# Tuning a nanobody against a gammaproteobacterial thioredoxin family protein

The target was a thioredoxin family protein from Gammaproteobacteria, or possibly one domain of it. The site lay near the end of its chain, where a strand and a short loop sit beside an acidic helix.

Target sequence: MRIVEHLGQIEQTITEHRIVLLYVQAPNCGVCRVFLERVQGMEADFDDVQFIQANIADVPNIAGRFHVLTAPAVLVFLSGKEIYRGARYLKLDEIKEVLQDCQGV

Starting nanobody (VHH): QVQLVESGGGSVQAGGSLRLSCAASGNTDRIVVFGWFRQAPGKEREGVAALLTVVNAPYYADSVKGRFTVSLDNAKNTVYLQMNSLKPEDTALYYCAAGLNFIDRRIFRTDSYDYWGQGTQVTVSA

Every structure and binding effect described here was computed, and none was measured. Numbering runs sequentially along each chain and follows no antibody scheme. Each variant was built on, and compared with, the best design up to that point, called the reference.

In the starting model, the nanobody's CDR1 lay along target Lys81 and Ile83, and CDR2 covered target Leu78, Lys81 and Val105. CDR3 reached from the strand residues Ile83, Tyr84 and Arg85 across to Glu94, Glu97 and Asp101 on the helix.

## The helix, the strand and the chain end

In silico, Y59E+R106N should lower affinity for the target sharply. Binder Arg106 had formed salt bridges with target Glu94 and Glu97, while Tyr59 in CDR2 only grazed target Val105. The variant could not be placed reliably on the target. Removing a positive charge and adding a negative one plausibly suited this acidic site poorly, although the two effects could not be separated.

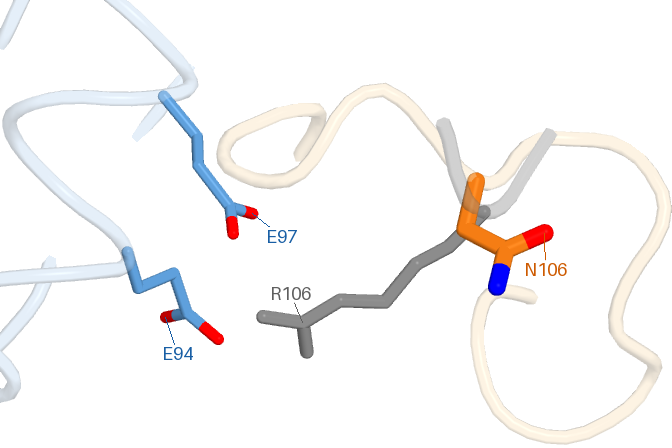
R106N overlaid on the reference pose near target Glu94 and Glu97, with the old side chain in gray, the new one in orange and target residues in blue. The close-ups each come from a single predicted structure, whose polar contacts are dashed; the description keeps to bonds found in a majority of the models.

The V32G variant's predicted affinity decreased steeply. Binder Val32 in CDR1 had rested against target Ile83, and with glycine there the model found no convincing binding mode. Glycine offers no side chain to cover isoleucine and also loosens the backbone, so a closely fitted hydrophobic contact was probably lost.

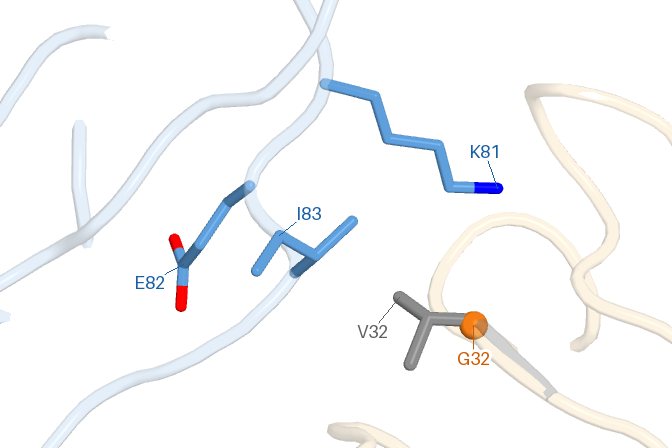
V32G overlaid on the reference pose, with target Lys81, Glu82 and Ile83.

For modelled binding, V55M+I103A was very harmful. Binder Val55 had touched target Val105, and binder Ile103 had lain against target Tyr84 and Glu94. No dependable complex emerged. Alanine may have left a gap between strand and helix, or the longer methionine may have fitted badly.

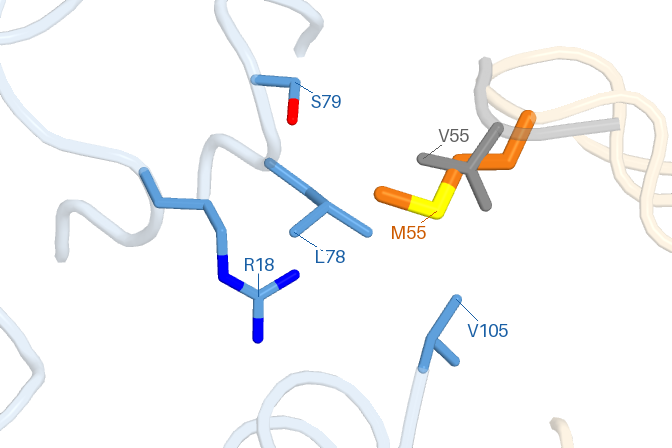
V55M with target Arg18, Leu78, Ser79 and Val105.

## CDR3 and the helix face

G99A was predicted to raise affinity. Neither glycine nor alanine at this CDR3 position made a lasting contact with the target, but elsewhere binder Arg30 gained a salt bridge to target Glu82, and binder Val55 reached target Leu78. The effect therefore looked indirect: alanine restricts the backbone and may have steadied the loop. This variant became the reference.

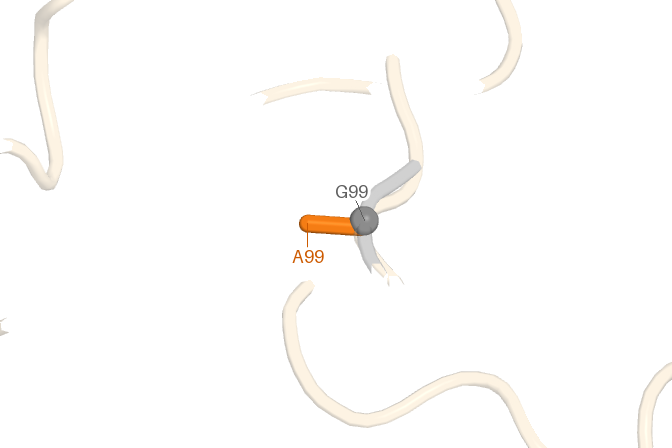
G99A, with no target residue near enough to be drawn.

The R105K variant's computed affinity decreased, so Arg105 stayed. Lysine kept arginine's packing and salt bridge with target Glu97, but binder Ile103 lost its contact with target Tyr84. A small shift of the loop may have been responsible. Keeping the charge was evidently not enough to preserve the fit.

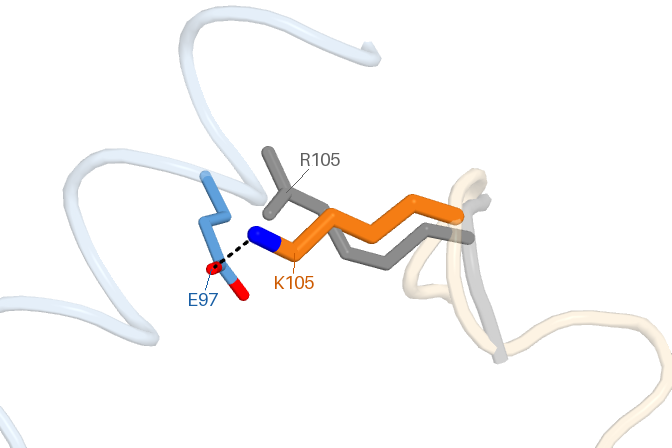
R105K beside target Glu97.

For predicted binding, I103H was strongly detrimental. Histidine still met target Tyr84 and Glu94, as isoleucine had, so the contacts alone did not explain the loss. A flat, polar ring may have been a poor substitute for an aliphatic side chain in this space.

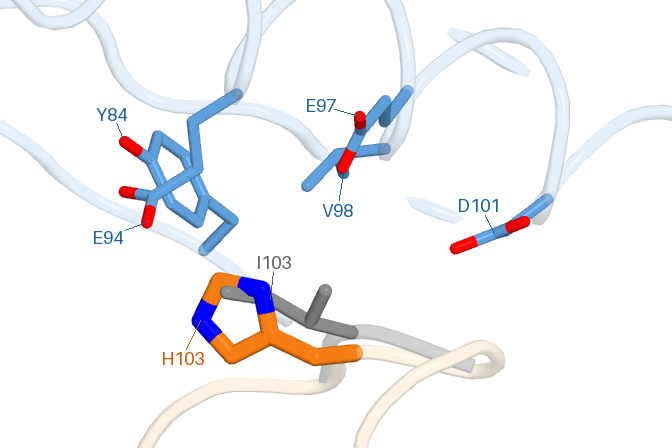
I103H among target Tyr84, Glu94, Glu97, Val98 and Asp101.

In silico, V55S+I103L should leave affinity about the same. Binder Leu103 retained the contacts with target Tyr84 and Glu94, whereas Ser55 gave up valine's hold on target Leu78 and Val105. Binder Phe102 moved its packing from target Asp101 to Val105, and binder Asp104 lost its backbone hydrogen bond to Asp101. The neutral result fitted an aliphatic preference at binder position 103, though opposing effects could have cancelled. The reference remained G99A.

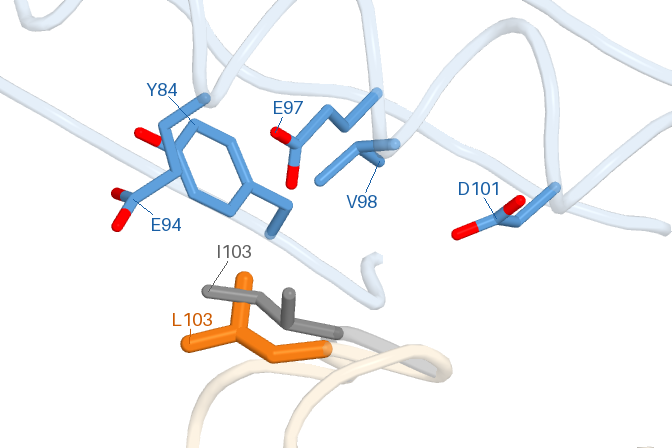
I103L among target Tyr84, Glu94, Glu97, Val98 and Asp101.

## The glutamates of the helix

The Y59R+R106G variant's predicted affinity fell a long way, and its position on the target became uncertain. Binder Tyr59 had made only a glancing contact with target Val105, while Arg106 had paired with target Glu94 and Glu97. This time the net charge was unchanged, which suggested that a positive charge at position 59 could not stand in for one facing the glutamates. Losing the tyrosine or adding a flexible glycine could also have contributed.

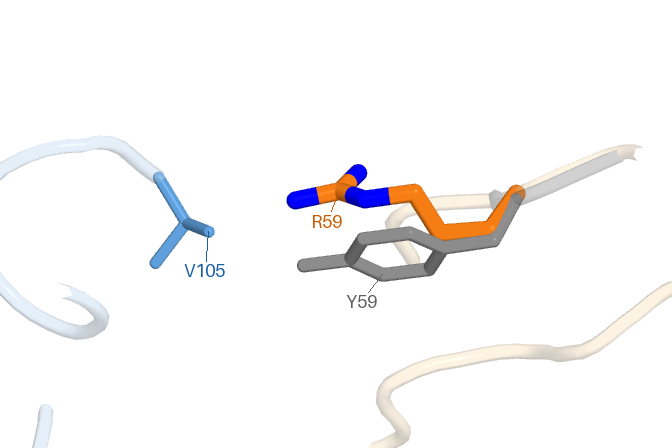
Y59R overlaid on the reference pose near target Val105.

For computed binding, R105Y+R106V was severely damaging. It removed the binder's salt bridges from Arg105 to target Glu97 and from Arg106 to Glu94 and Glu97, and no trustworthy pose remained. Neither tyrosine nor valine can balance a carboxylate's charge. Arg106 was the common thread with the two Tyr59 variants, but it was never mutated alone, so its importance remained an inference.

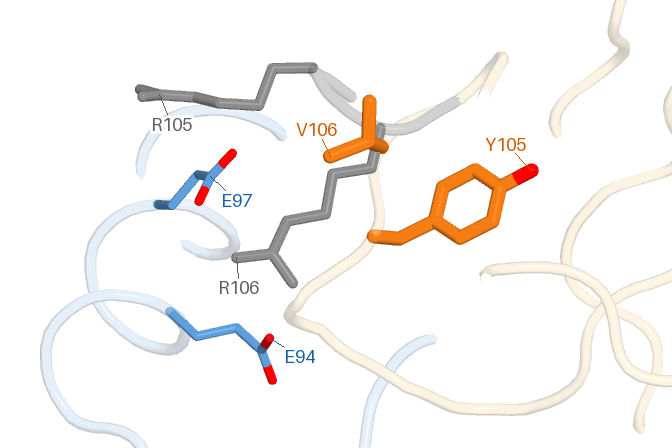
R105Y+R106V overlaid on the reference pose, with target Glu94 and Glu97.

## The strand and its flanks

N101D should, by the prediction, lower affinity greatly. Binder Asn101 had leaned on target Tyr84 and hydrogen-bonded to the backbone of target Arg85. With aspartate, the complex could not be modelled with confidence. Aspartate is nearly the same shape but charged, and cannot normally donate a side-chain hydrogen bond, so the neutral amide probably mattered. Having a target arginine nearby did not make an acid welcome.

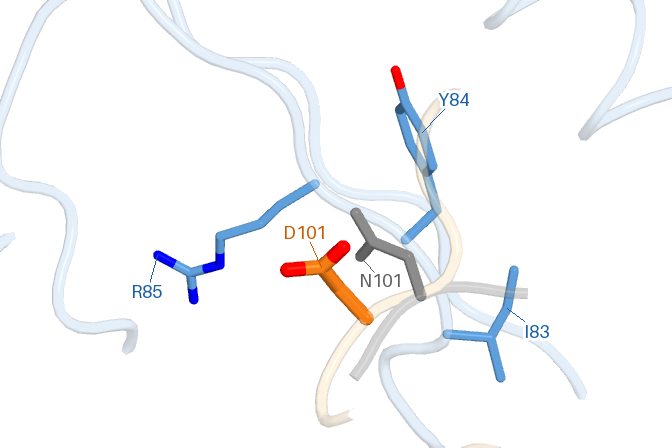
N101D overlaid on the reference pose, with target Ile83, Tyr84 and Arg85.

The T53I+L100G variant's modelled affinity dropped heavily, with no well-defined pose. Binder Thr53 had hydrogen-bonded to target Lys81, and binder Leu100 had just brushed target Ile83. Isoleucine lacks threonine's hydroxyl, and glycine may have loosened CDR3. Either could account for the result.

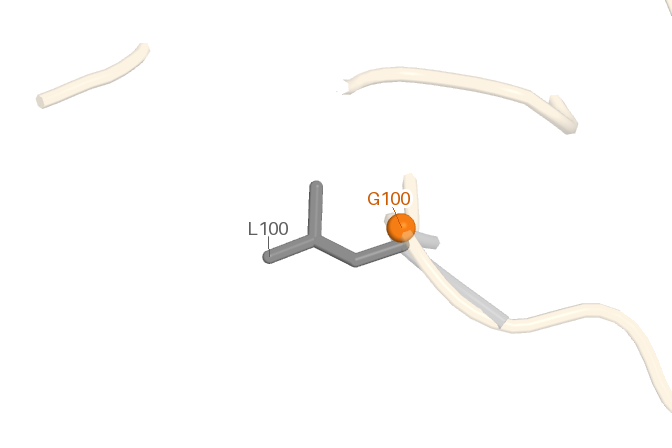
L100G overlaid on the reference pose, with no target residue within drawing range.

For predicted binding, V32I was highly unfavorable. Adding one carbon to the binder valine that touched target Ile83 left the model without a credible arrangement. Since glycine had also fared badly, this position appeared to need a particular size, and extra hydrophobic bulk may simply have crowded it.

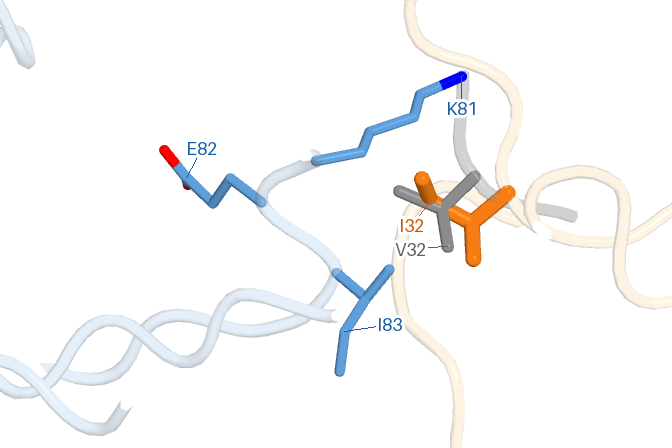
V32I with target Lys81, Glu82 and Ile83.

In silico, N101Q+R105S should raise affinity substantially. Binder Gln101 kept asparagine's contacts with target Tyr84 and the Arg85 backbone, while Ser105 replaced arginine's packing and salt bridge at target Glu97 with a hydrogen bond. CDR1 also adjusted: Asp29 gained a backbone hydrogen bond to target Lys81, and Arg30 lost both its salt bridge to target Glu82 and its unfavorable closeness to target Arg85. The longer amide may have let the loops settle better along the strand, but neither mutation was tested alone. Both joined G99A in the reference.

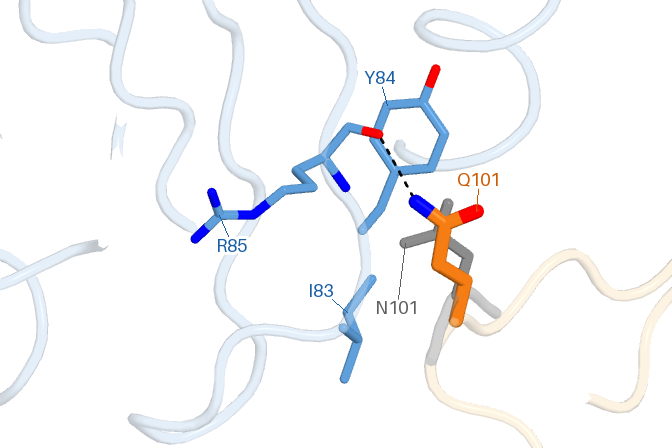
N101Q beside target Ile83, Tyr84 and Arg85.

## Around target Asp101, Glu97 and Val105

The A57T+D104R variant's predicted affinity increased. Binder Asp104 had held a backbone hydrogen bond to target Asp101 while placing like charges close together. Arg104 kept that bond and the packing without the repulsion, although it formed no salt bridge. In CDR2, Thr57 touched target Val105 more lightly than alanine had. Charge relief seemed the likelier explanation, but the pair was not split. Both mutations were carried forward.

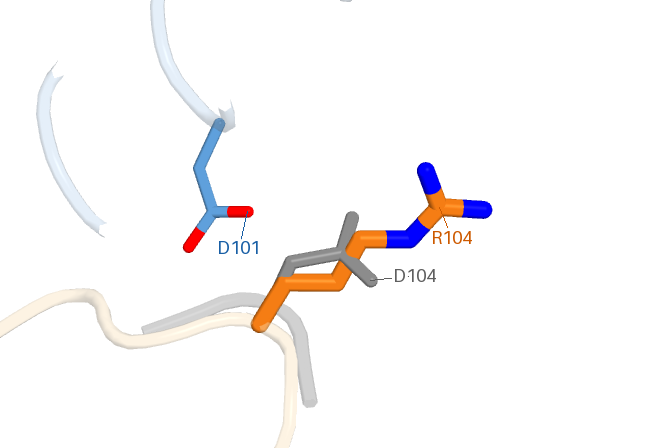
D104R beside target Asp101.

For modelled binding, I31V+S105R was essentially inconsequential, and the reference stood. Binder Val31 kept isoleucine's backbone hydrogen bond to target Lys81, an interaction that does not directly involve the side chain. Restoring Arg105 exchanged serine's hydrogen bond to target Glu97 for packing and a salt bridge, with no evident benefit. This hinted that Gln101 mattered more than Ser105 in the earlier gain, although the other mutations now present made that uncertain.

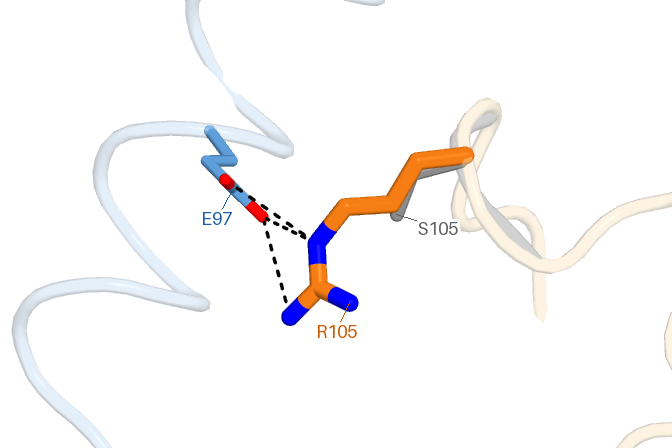
S105R beside target Glu97.

L52K was computed to lower affinity by a wide margin. Binder Leu52 had packed against target Val105, and lysine instead formed a salt bridge with target Asp101. Binder Val32 picked up a contact with target Lys81, but Val55 lost target Leu78, and Arg104 lost its backbone hydrogen bond to Asp101. The new ion pair apparently did not repay the disruption of a hydrophobic patch and its surroundings.

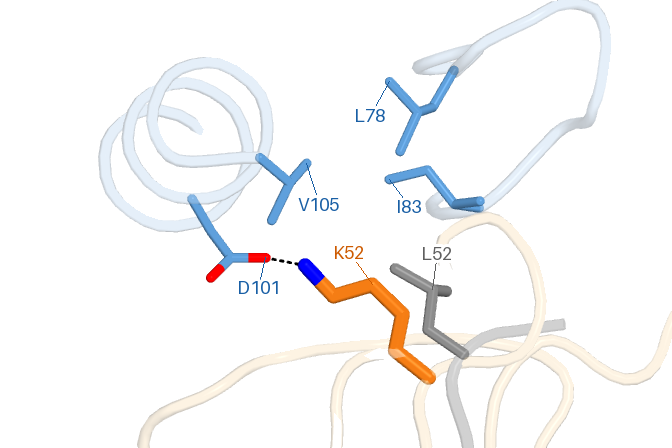
L52K with target Leu78, Ile83, Asp101 and Val105.

## What the target wants from a binder

The best design carried A57T+G99A+N101Q+D104R+R105S. It was predicted to bind far better than the starting nanobody, and its interface was modelled with confidence.

Final sequence: QVQLVESGGGSVQAGGSLRLSCAASGNTDRIVVFGWFRQAPGKEREGVAALLTVVNTPYYADSVKGRFTVSLDNAKNTVYLQMNSLKPEDTALYYCAAALQFIRSRIFRTDSYDYWGQGTQVTVSA

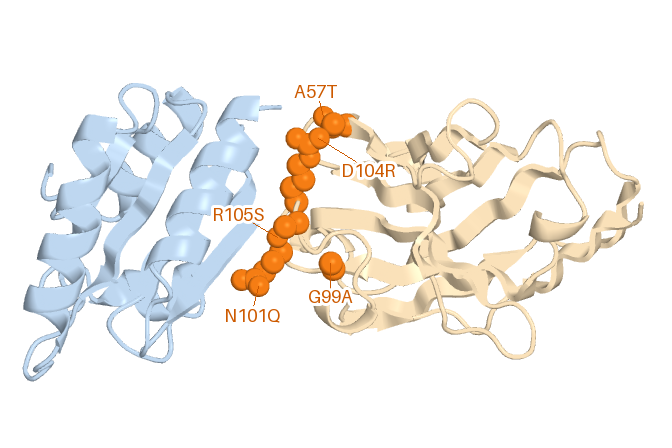
The final complex, with the target in pale blue, the binder in pale orange and the side chains that differ from the start as orange spheres.

Along the strand, the predictions favored backbone hydrogen bonds and a close fit. Binder Asp29 and Ile31 made backbone bonds to target Lys81, and Phe102 paired its backbone with that of target Ile83. Binder position 32 needed valine against Ile83, with neither glycine nor isoleucine tolerated. Position 101 favored a neutral amide beside target Tyr84 and Arg85, glutamine in the best design, and aspartate was to be avoided. Alanine at 99 appeared to help from behind the interface.

Toward the helix, the predictions favored isoleucine, or possibly leucine, at binder position 103 against target Tyr84 and Glu94, but not histidine. They also supported keeping Arg106 facing Glu94 and having arginine rather than an acid at 104 beside target Asp101, though both lessons came from paired mutations. Serine or arginine served at binder position 105 opposite Glu97, while lysine did worse than arginine.

Over target Leu78 and Val105, the favored design kept the hydrophobic binder residues Leu52, Val54 and Val55, with some apparent latitude at 55. Despite the site's acidity, the predictions argued against trading the packing at position 52 for another salt bridge.